# A nanobody against an actinomycete ABM domain-containing protein

The target, an ABM domain-containing protein from Actinomycetota: MGSAFVVRYQTTQESAGENEKLVEAVFAELAREQPGGLSYASFKLDDGVSFVHVGVVEGDGNPLAASAAFHEFQRGIRERAPEGPVPSGATLIGSYGFSSDHNGNERQETDR

The starting binder, a 124-residue nanobody: EVQLVESGGGVVQPGRSLRLSCAASGFTISDYDMHWVRQAPGKGLEWIGNINSGGRTTYNPSLKSLVTISRDDSTNTLYLQMNSLRAEDTAIYYCAKGLGTSGNPPLSVWPDYWGKGTLVTVSS

Co-folded model of the target and the binder:
Amino acid sequence: MGSAFVVRYQTTQESAGENEKLVEAVFAELAREQPGGLSYASFKLDDGVSFVHVGVVEGDGNPLAASAAFHEFQRGIRERAPEGPVPSGATLIGSYGFSSDHNGNERQETDR
Amino acid sequence: EVQLVESGGGVVQPGRSLRLSCAASGFTISDYDMHWVRQAPGKGLEWIGNINSGGRTTYNPSLKSLVTISRDDSTNTLYLQMNSLRAEDTAIYYCAKGLGTSGNPPLSVWPDYWGKGTLVTVSS
Repeated sequence: MGSAFVVRYQTTQESAGENEKLVEAVFAELAREQPGGLSYASFKLDDGVSFVHVGVVEGDGNPLAASAAFHEFQRGIRERAPEGPVPSGATLIGSYGFSSDHNGNERQETDR
Repeated sequence: EVQLVESGGGVVQPGRSLRLSCAASGFTISDYDMHWVRQAPGKGLEWIGNINSGGRTTYNPSLKSLVTISRDDSTNTLYLQMNSLRAEDTAIYYCAKGLGTSGNPPLSVWPDYWGKGTLVTVSS
């Protein structure tokens, strides 16, 4: 049974774009490396400055520990989000979808 | 107010050892996973390892034989011992505090506070 997380934070308006690009770089790295034992998604809320990261880690390690892109994203998190990320432990009670392409590669789901 | 202050960097000759310190304030170091991360000139960040709230250490396999992480809970200080230093160990060394308390593995790799780093230069 995996361990789940939810992390929420709000960036300044000025840094929201930078934050999004740093997150995209994390997912590009994950798409390239394709580590096992991690399910992970990040959302930017419609206010344009709030972000929610959710994930589940299987086994005894977290592949994000070795991710250079993840550490770059984290290095400046308190400057971009002065009130800081708010963590919650969580239990996965269900999931559906997220079966499209891995992050880092954009694909057209529509072919009309 | 969370603060992390690294010290102990400087110029050191190849083959020597060096111990870096990270003084923590505003939180109890033993309640969190604590990390060391470095960045060599022109390179990306390289994770060195961590020590969890229970005192267990985990290391980047490529550095495991060269480094030891420890902490002193009575002084709220994290340490990085580095041995047999080489020119490629020249880097800025950062300590970072993990997000959330306890041993929740998904949160252990999510550091939110970072020190400003201490420069180690390995040079003859």

Residues are numbered sequentially along each chain, without an antibody numbering scheme. The site on the target combines strand residues, including Phe5, Val7, Val57 and Pro87, with a helical surface bearing Phe70, His71, Phe73, Gln74, Arg75 and Arg78. The binder's CDR3 loop spans both regions, while its framework residues Gln39, Leu45, Trp47 and Trp114 meet the helical side.

Every structure and binding verdict here comes from computation, not measurement. Each variant is built on and compared with the current lead, the best design so far.

## 1. P105H and D112V

Consider P105H and D112V, made together in CDR3. They are predicted to hurt binding greatly, and the starting design remains the lead. Binder Pro105 only grazes target Ser3 and Asn62, but Asp112 forms a salt bridge with target Arg78 and rests against Pro85. Valine cannot pair with that charge, a plausible cost. However, the variant cannot be placed reliably on the target, and neither change is tested alone.

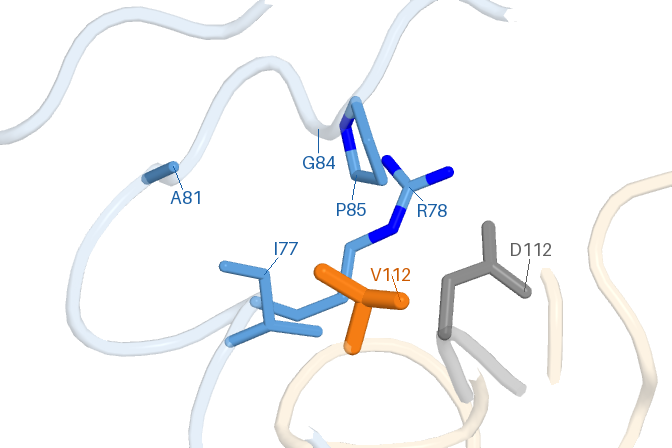
D112V, overlaid on the earlier design's pose, with the old side chain gray, the new one orange, and target Ile77, Arg78 and Pro85 blue. Here and below, any dashes link polar atoms that lie close in one sampled model; some don't hold up in repeat predictions, and the text doesn't count them.

## 2. L99G

Following L99G, the complex shows severely impaired predicted binding, and the change is dropped. Binder Leu99, in CDR3, lies against target Val7, Pro85 and Pro87. Glycine has no side chain to cover this nonpolar patch and may also loosen the loop, though the variant yields no dependable pose to confirm either idea.

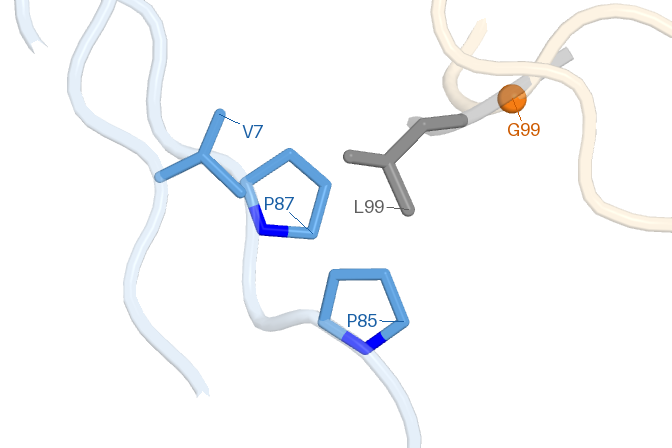
L99G beside target Val7, Pro85 and Pro87.

## 3. D31S and P106G

The variant carrying D31S and P106G is predicted to bind far more tightly, and it becomes the current lead. Binder position 31, in CDR1, makes no persistent contact before or after. In CDR3, Pro106 presses against target Ser3, Ala4, Phe5 and Val57, whereas glycine merely brushes Phe5, Val57 and Asn62.

The gains appear elsewhere: binder Tyr94 hydrogen-bonds to target Arg75, binder Asn104 bonds to the backbone of target Ala4, and binder Pro105 settles against target Ser3. Glycine's flexibility may let its neighbours fit better, but the credit cannot be divided between the changes.

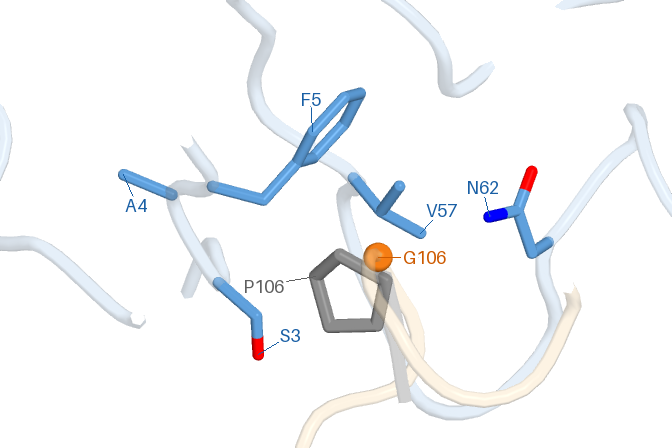
P106G with target Ser3, Ala4, Phe5, Val57 and Asn62.

## 4. G106N

For G106N, the computed verdict is destabilizing for binding, so glycine stays. The asparagine hydrogen-bonds to the backbone and side chain of target Ser3 and contacts Phe5 and Val57. Meanwhile binder Pro105 loses its contacts with target Ser3 and Asp60 and its backbone hydrogen bond to Asn62. The local gain seems to be outweighed by the loss next door.

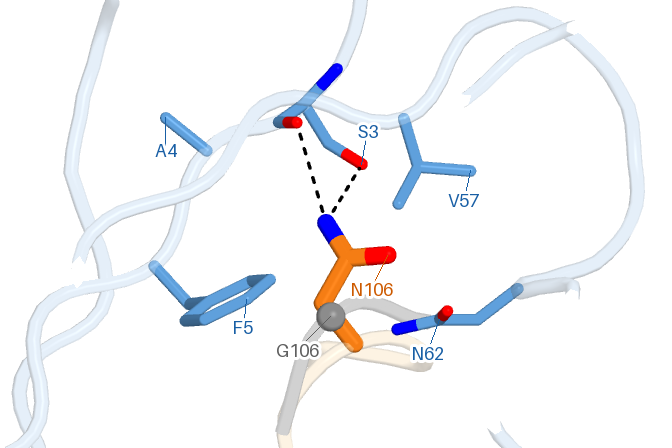
G106N among target Ser3, Phe5, Val57 and Asn62.

## 5. T101N

Introduced into the binder, T101N leaves predicted affinity about the same and is not carried forward. Thr101, in CDR3, only skims target Pro87, and asparagine finds no lasting partner. Binder Leu107 loses contact with target Ser88, apparently at little cost.

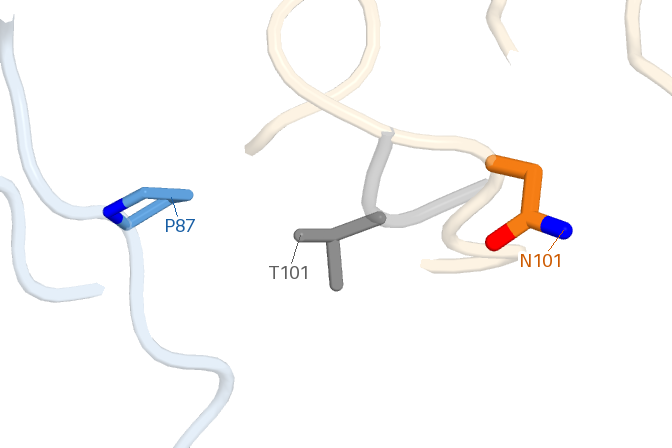
T101N near target Pro87.

## 6. N104F

The expected effect of N104F is much weaker binding, and the lead is unchanged. Binder Asn104 hydrogen-bonds to the backbone of target Ala4, a strand residue. The phenyl ring cannot do so and instead lies against target Gly89. Binder Pro105 also loses its hold on target Asp60 and Asn62, although binder Gly106 takes up a backbone bond to Asn62. Removing the polar anchor appears to unsettle this stretch of loop.

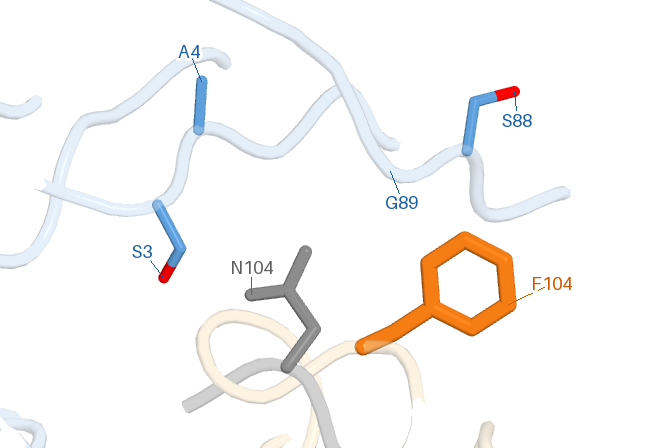
N104F with target Ser3, Ala4, Ser88 and Gly89.

## 7. T101S

Now take T101S. It is predicted to help binding, and the variant becomes the current lead. Serine keeps threonine's hydroxyl but lacks its methyl group, and the faint contact with target Pro87 gives way to no consistent contact at all. The contacts do not explain the improvement.

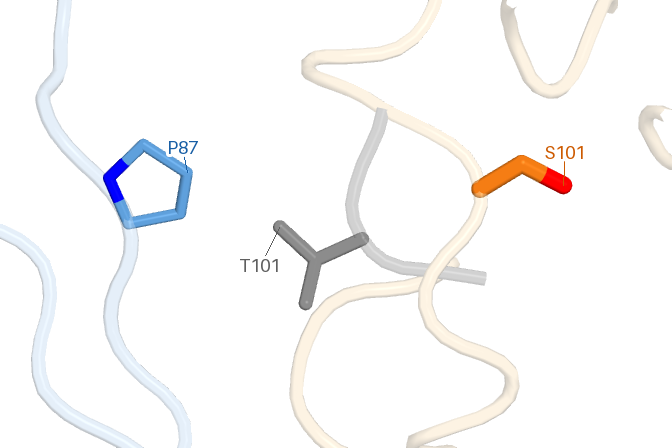
T101S near target Pro87.

## 8. Y113Q

Following Y113Q, modelled binding is greatly impaired, so tyrosine is retained. Binder Tyr113, at the end of CDR3, lies against target Arg78 and hydrogen-bonds to it, while glutamine scarcely reaches it. An aromatic ring offers arginine a broad, flat partner, and losing this probably matters. New contacts of binder Trp110 with target Phe5 and binder Trp114 with target His71 do not compensate.

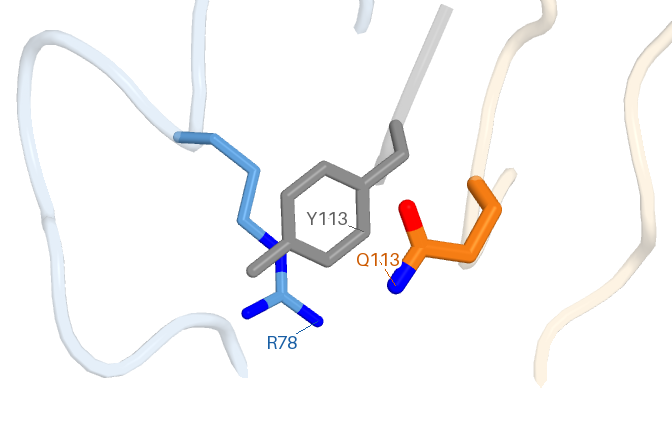
Y113Q beside target Arg78.

## 9. N104H

The N104H variant is computed to bind far less tightly than the current lead and is set aside. Histidine preserves the hydrogen bond to the backbone of target Ala4 and adds contacts with Ser3, Phe5 and Gly89. Binder Leu99 and Trp110 also gain contacts, with target Val7 and Phe5 respectively. None of this accounts for the decline. Since phenylalanine also fares badly, a ring may simply be too bulky here.

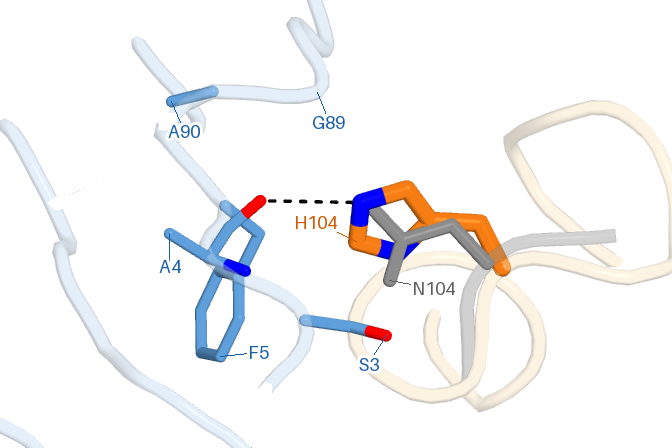
N104H with target Ser3, Ala4, Phe5 and Gly89.

## 10. L99V and G106M

For L99V with G106M, the predicted verdict is strongly destabilizing, and neither change is kept. Binder Val99 still meets target Pro85 and Pro87, as leucine does. Binder Met106 reaches well beyond glycine's light touch, to target Phe5, Leu38, Gly55 and Val57. Binder Trp110 gains target Phe5 and Tyr9, but binder Pro105 loses target Asp60. Either the shorter valine or a loop displaced by methionine could be responsible.

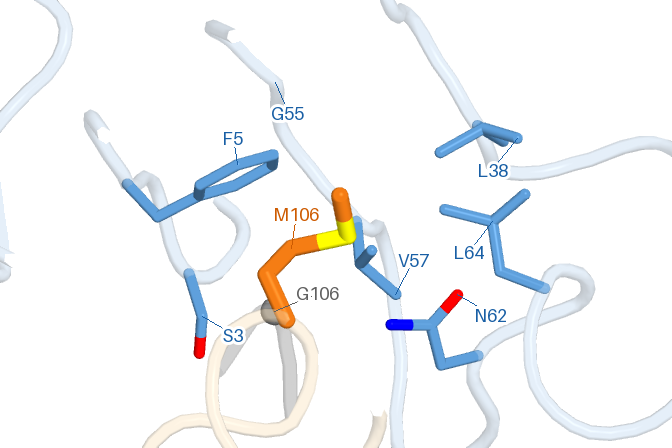
G106M among target Phe5, Leu38, Gly55 and Val57.

## 11. L99H

Introduced into the binder, L99H compromises predicted affinity, so leucine stays. Histidine touches the same target residues, Pro85 and Pro87, and binder Trp110 gains contact with target Phe5. The likely difference is chemical: a polar imidazole suits these nonpolar proline rings less well than leucine does.

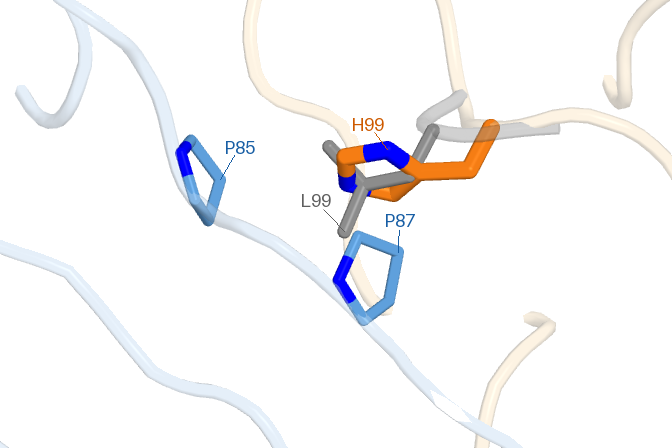
L99H beside target Pro85 and Pro87.

## 12. L99F and W110L

Together, L99F and W110L are expected to make binding much weaker, and both are discarded. Binder Phe99 retains contact with target Pro85 and Pro87. Binder Trp110 spans target Val7, His53, Phe70 and Phe73, bridging strands and helix, whereas leucine reaches only Phe70.

Target Gln74 also loses its contact with binder Pro111 and its backbone hydrogen bond with binder Trp114, and the bond to target Asn62 shifts from binder Pro105 to Gly106. Loss of the large indole is the likelier cause, although phenylalanine may contribute.

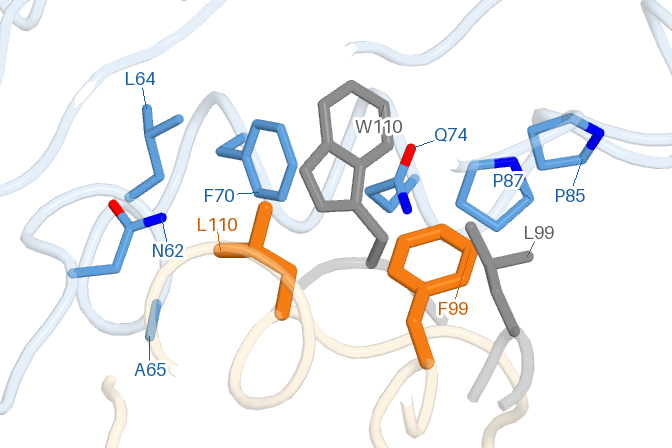
W110L and L99F with target Phe70, Gln74, Pro85 and Pro87.

## 13. L107E and V109L

Consider L107E with V109L. The pair is predicted to hurt binding badly, and the lead stands. Binder Leu107 touches target Phe5, Pro87 and Ser88, of which glutamate keeps only Pro87. At binder position 109, leucine retains target Asn62 and Ala65 but trades Phe70 for Leu64. A charge on a largely nonpolar patch is probably costly, though its effect cannot be separated from that of the larger residue at 109.

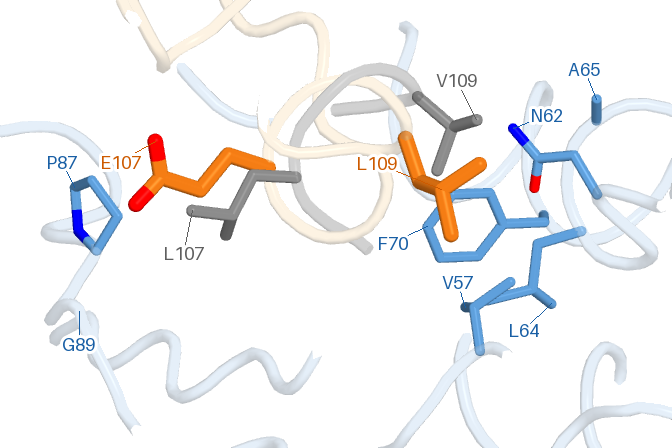
V109L and L107E with target Asn62, Leu64, Ala65, Phe70 and Pro87.

## 14. P111K

Following P111K, the complex shows greatly improved predicted binding, making this variant the current lead. Binder Pro111 simply rests against target Gln74. Lysine keeps that contact, hydrogen-bonds to target His71, and bonds through its own backbone to Gln74. Proline has neither a backbone NH nor a polar side chain, so the gain plausibly comes from supplying partners for these polar helix residues.

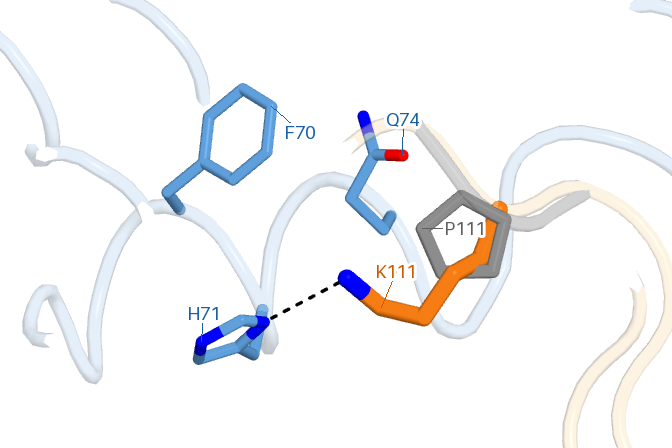
P111K beside target Phe70, His71 and Gln74.

## 15. D112E

The D112E variant is modelled to bind about as tightly as the current lead, which keeps aspartate. Both acids form the salt bridge with target Arg78 and lie against Arg78 and Pro85. With the charge preserved, the extra methylene seems tolerable, as does the lost contact between binder Leu107 and target Ser88.

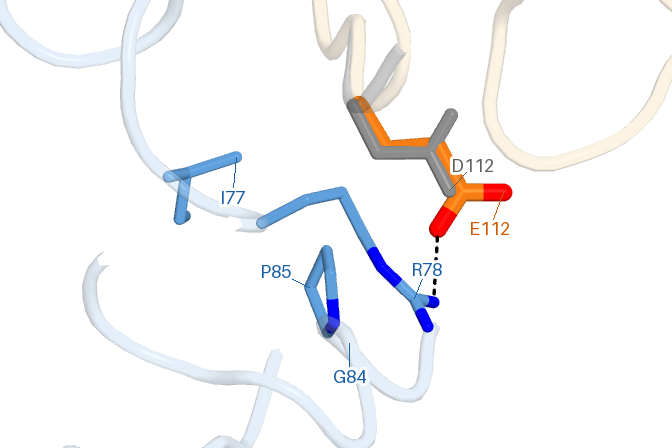
D112E with target Ile77, Arg78, Gly84 and Pro85.

## 16. P105A and G106L

For P105A with G106L, the computed verdict is destabilizing, and neither is adopted. Binder Ala105 keeps the backbone hydrogen bond to target Asn62 but gives up proline's contacts with Ser3, Val57 and Asp60. Binder Leu106 covers target Ser3, Ala4, Phe5, Val56 and Val57, and binder Trp110 and Trp114 gain target Phe5 and His71 respectively. Again a side chain at 106 accompanies losses at 105, although here alanine itself could cause them.

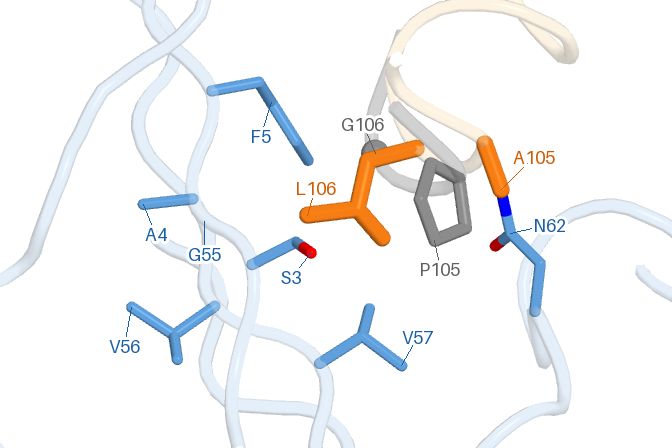
G106L and P105A with target Ser3, Phe5, Val56, Val57 and Asn62.

## 17. P105Y

Introduced into the binder, P105Y roughly conserves predicted affinity, and proline stays. Tyrosine keeps the contact with target Asp60 and the backbone bond to Asn62, while exchanging Ser3 and Val57 for Gly59. This suggests that proline's ring is dispensable when its replacement still engages the target loop.

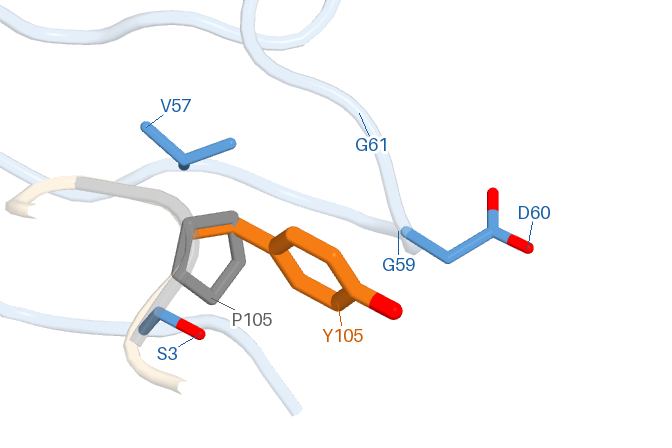
P105Y near target Ser3, Val57, Gly59 and Asp60.

## 18. Y113R

With Y113R, binding is expected to become neither much stronger nor much weaker, and the lead keeps tyrosine. Binder Arg113 loses the hydrogen bond to target Arg78 and brings a like charge close to it, yet still lies against it. Flat guanidinium groups can stack despite their charge, which may explain why arginine is tolerated where glutamine, in an earlier lead, is not.

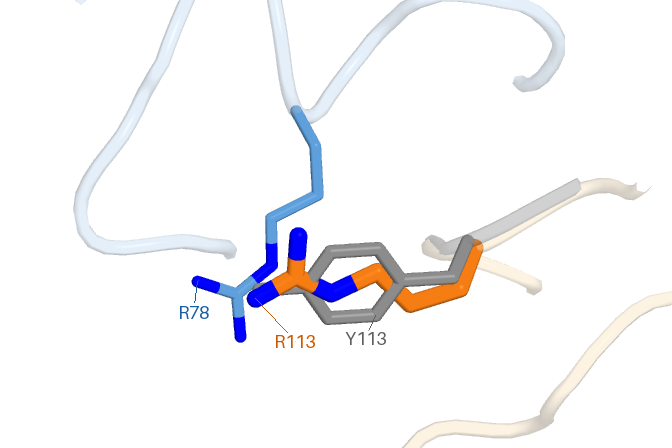
Y113R beside target Arg78.

## The resulting design

The best design is variant 14, which carries D31S, T101S, P106G and P111K. Its predicted binding is far better than that of the starting nanobody, and its interface is modelled with confidence.

Its sequence: EVQLVESGGGVVQPGRSLRLSCAASGFTISSYDMHWVRQAPGKGLEWIGNINSGGRTTYNPSLKSLVTISRDDSTNTLYLQMNSLRAEDTAIYYCAKGLGSSGNPGLSVWKDYWGKGTLVTVSS

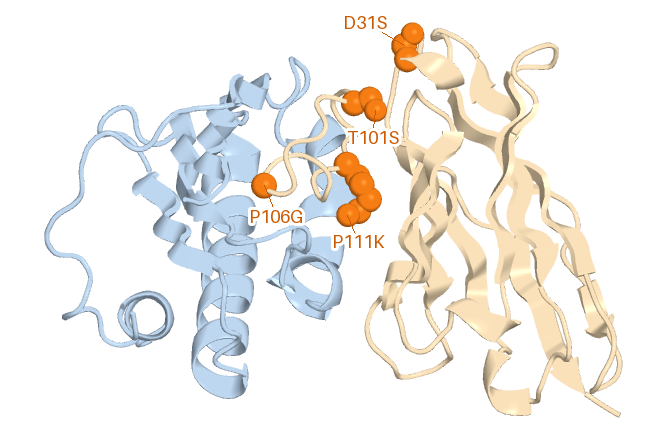
The whole final complex, with the target pale blue, the binder pale orange, and side chains that differ from the start as orange spheres.

## What this target wants from a binder

The predictions favor a CDR3 with a nonpolar core: binder Leu99 against target Pro85 and Pro87, Leu107 against target Phe5 and Pro87, Val109 against target Ala65 and Phe70, and Trp110 between the target's strands and helix. Single changes support leucine at 99, while the evidence for the other three comes from paired changes.

Along the helical surface, they favor polar partners: lysine at binder position 111 for target His71 and Gln74, and, for target Arg78, either acid at 112 with a flat group such as that of tyrosine or arginine at 113. Binder framework residues Gln39, Leu45, Trp47, Tyr94 and Trp114 complete this face, although no variant changes them.

Near the target's N-terminal strand, they favor asparagine at binder position 104 and glycine at 106, with proline or tyrosine between them engaging target Asp60 and Asn62. Serine is preferred at binder position 101, for no evident structural reason.

The predictions argue against rings at 104, side chains at 106, glycine or histidine at 99, and glutamine at 113. More tentatively, they discourage a negative charge at 107, a smaller residue at 110, and loss of the acid at 112. Added contacts alone are a poor guide, since several variants gain them while predicted binding falls.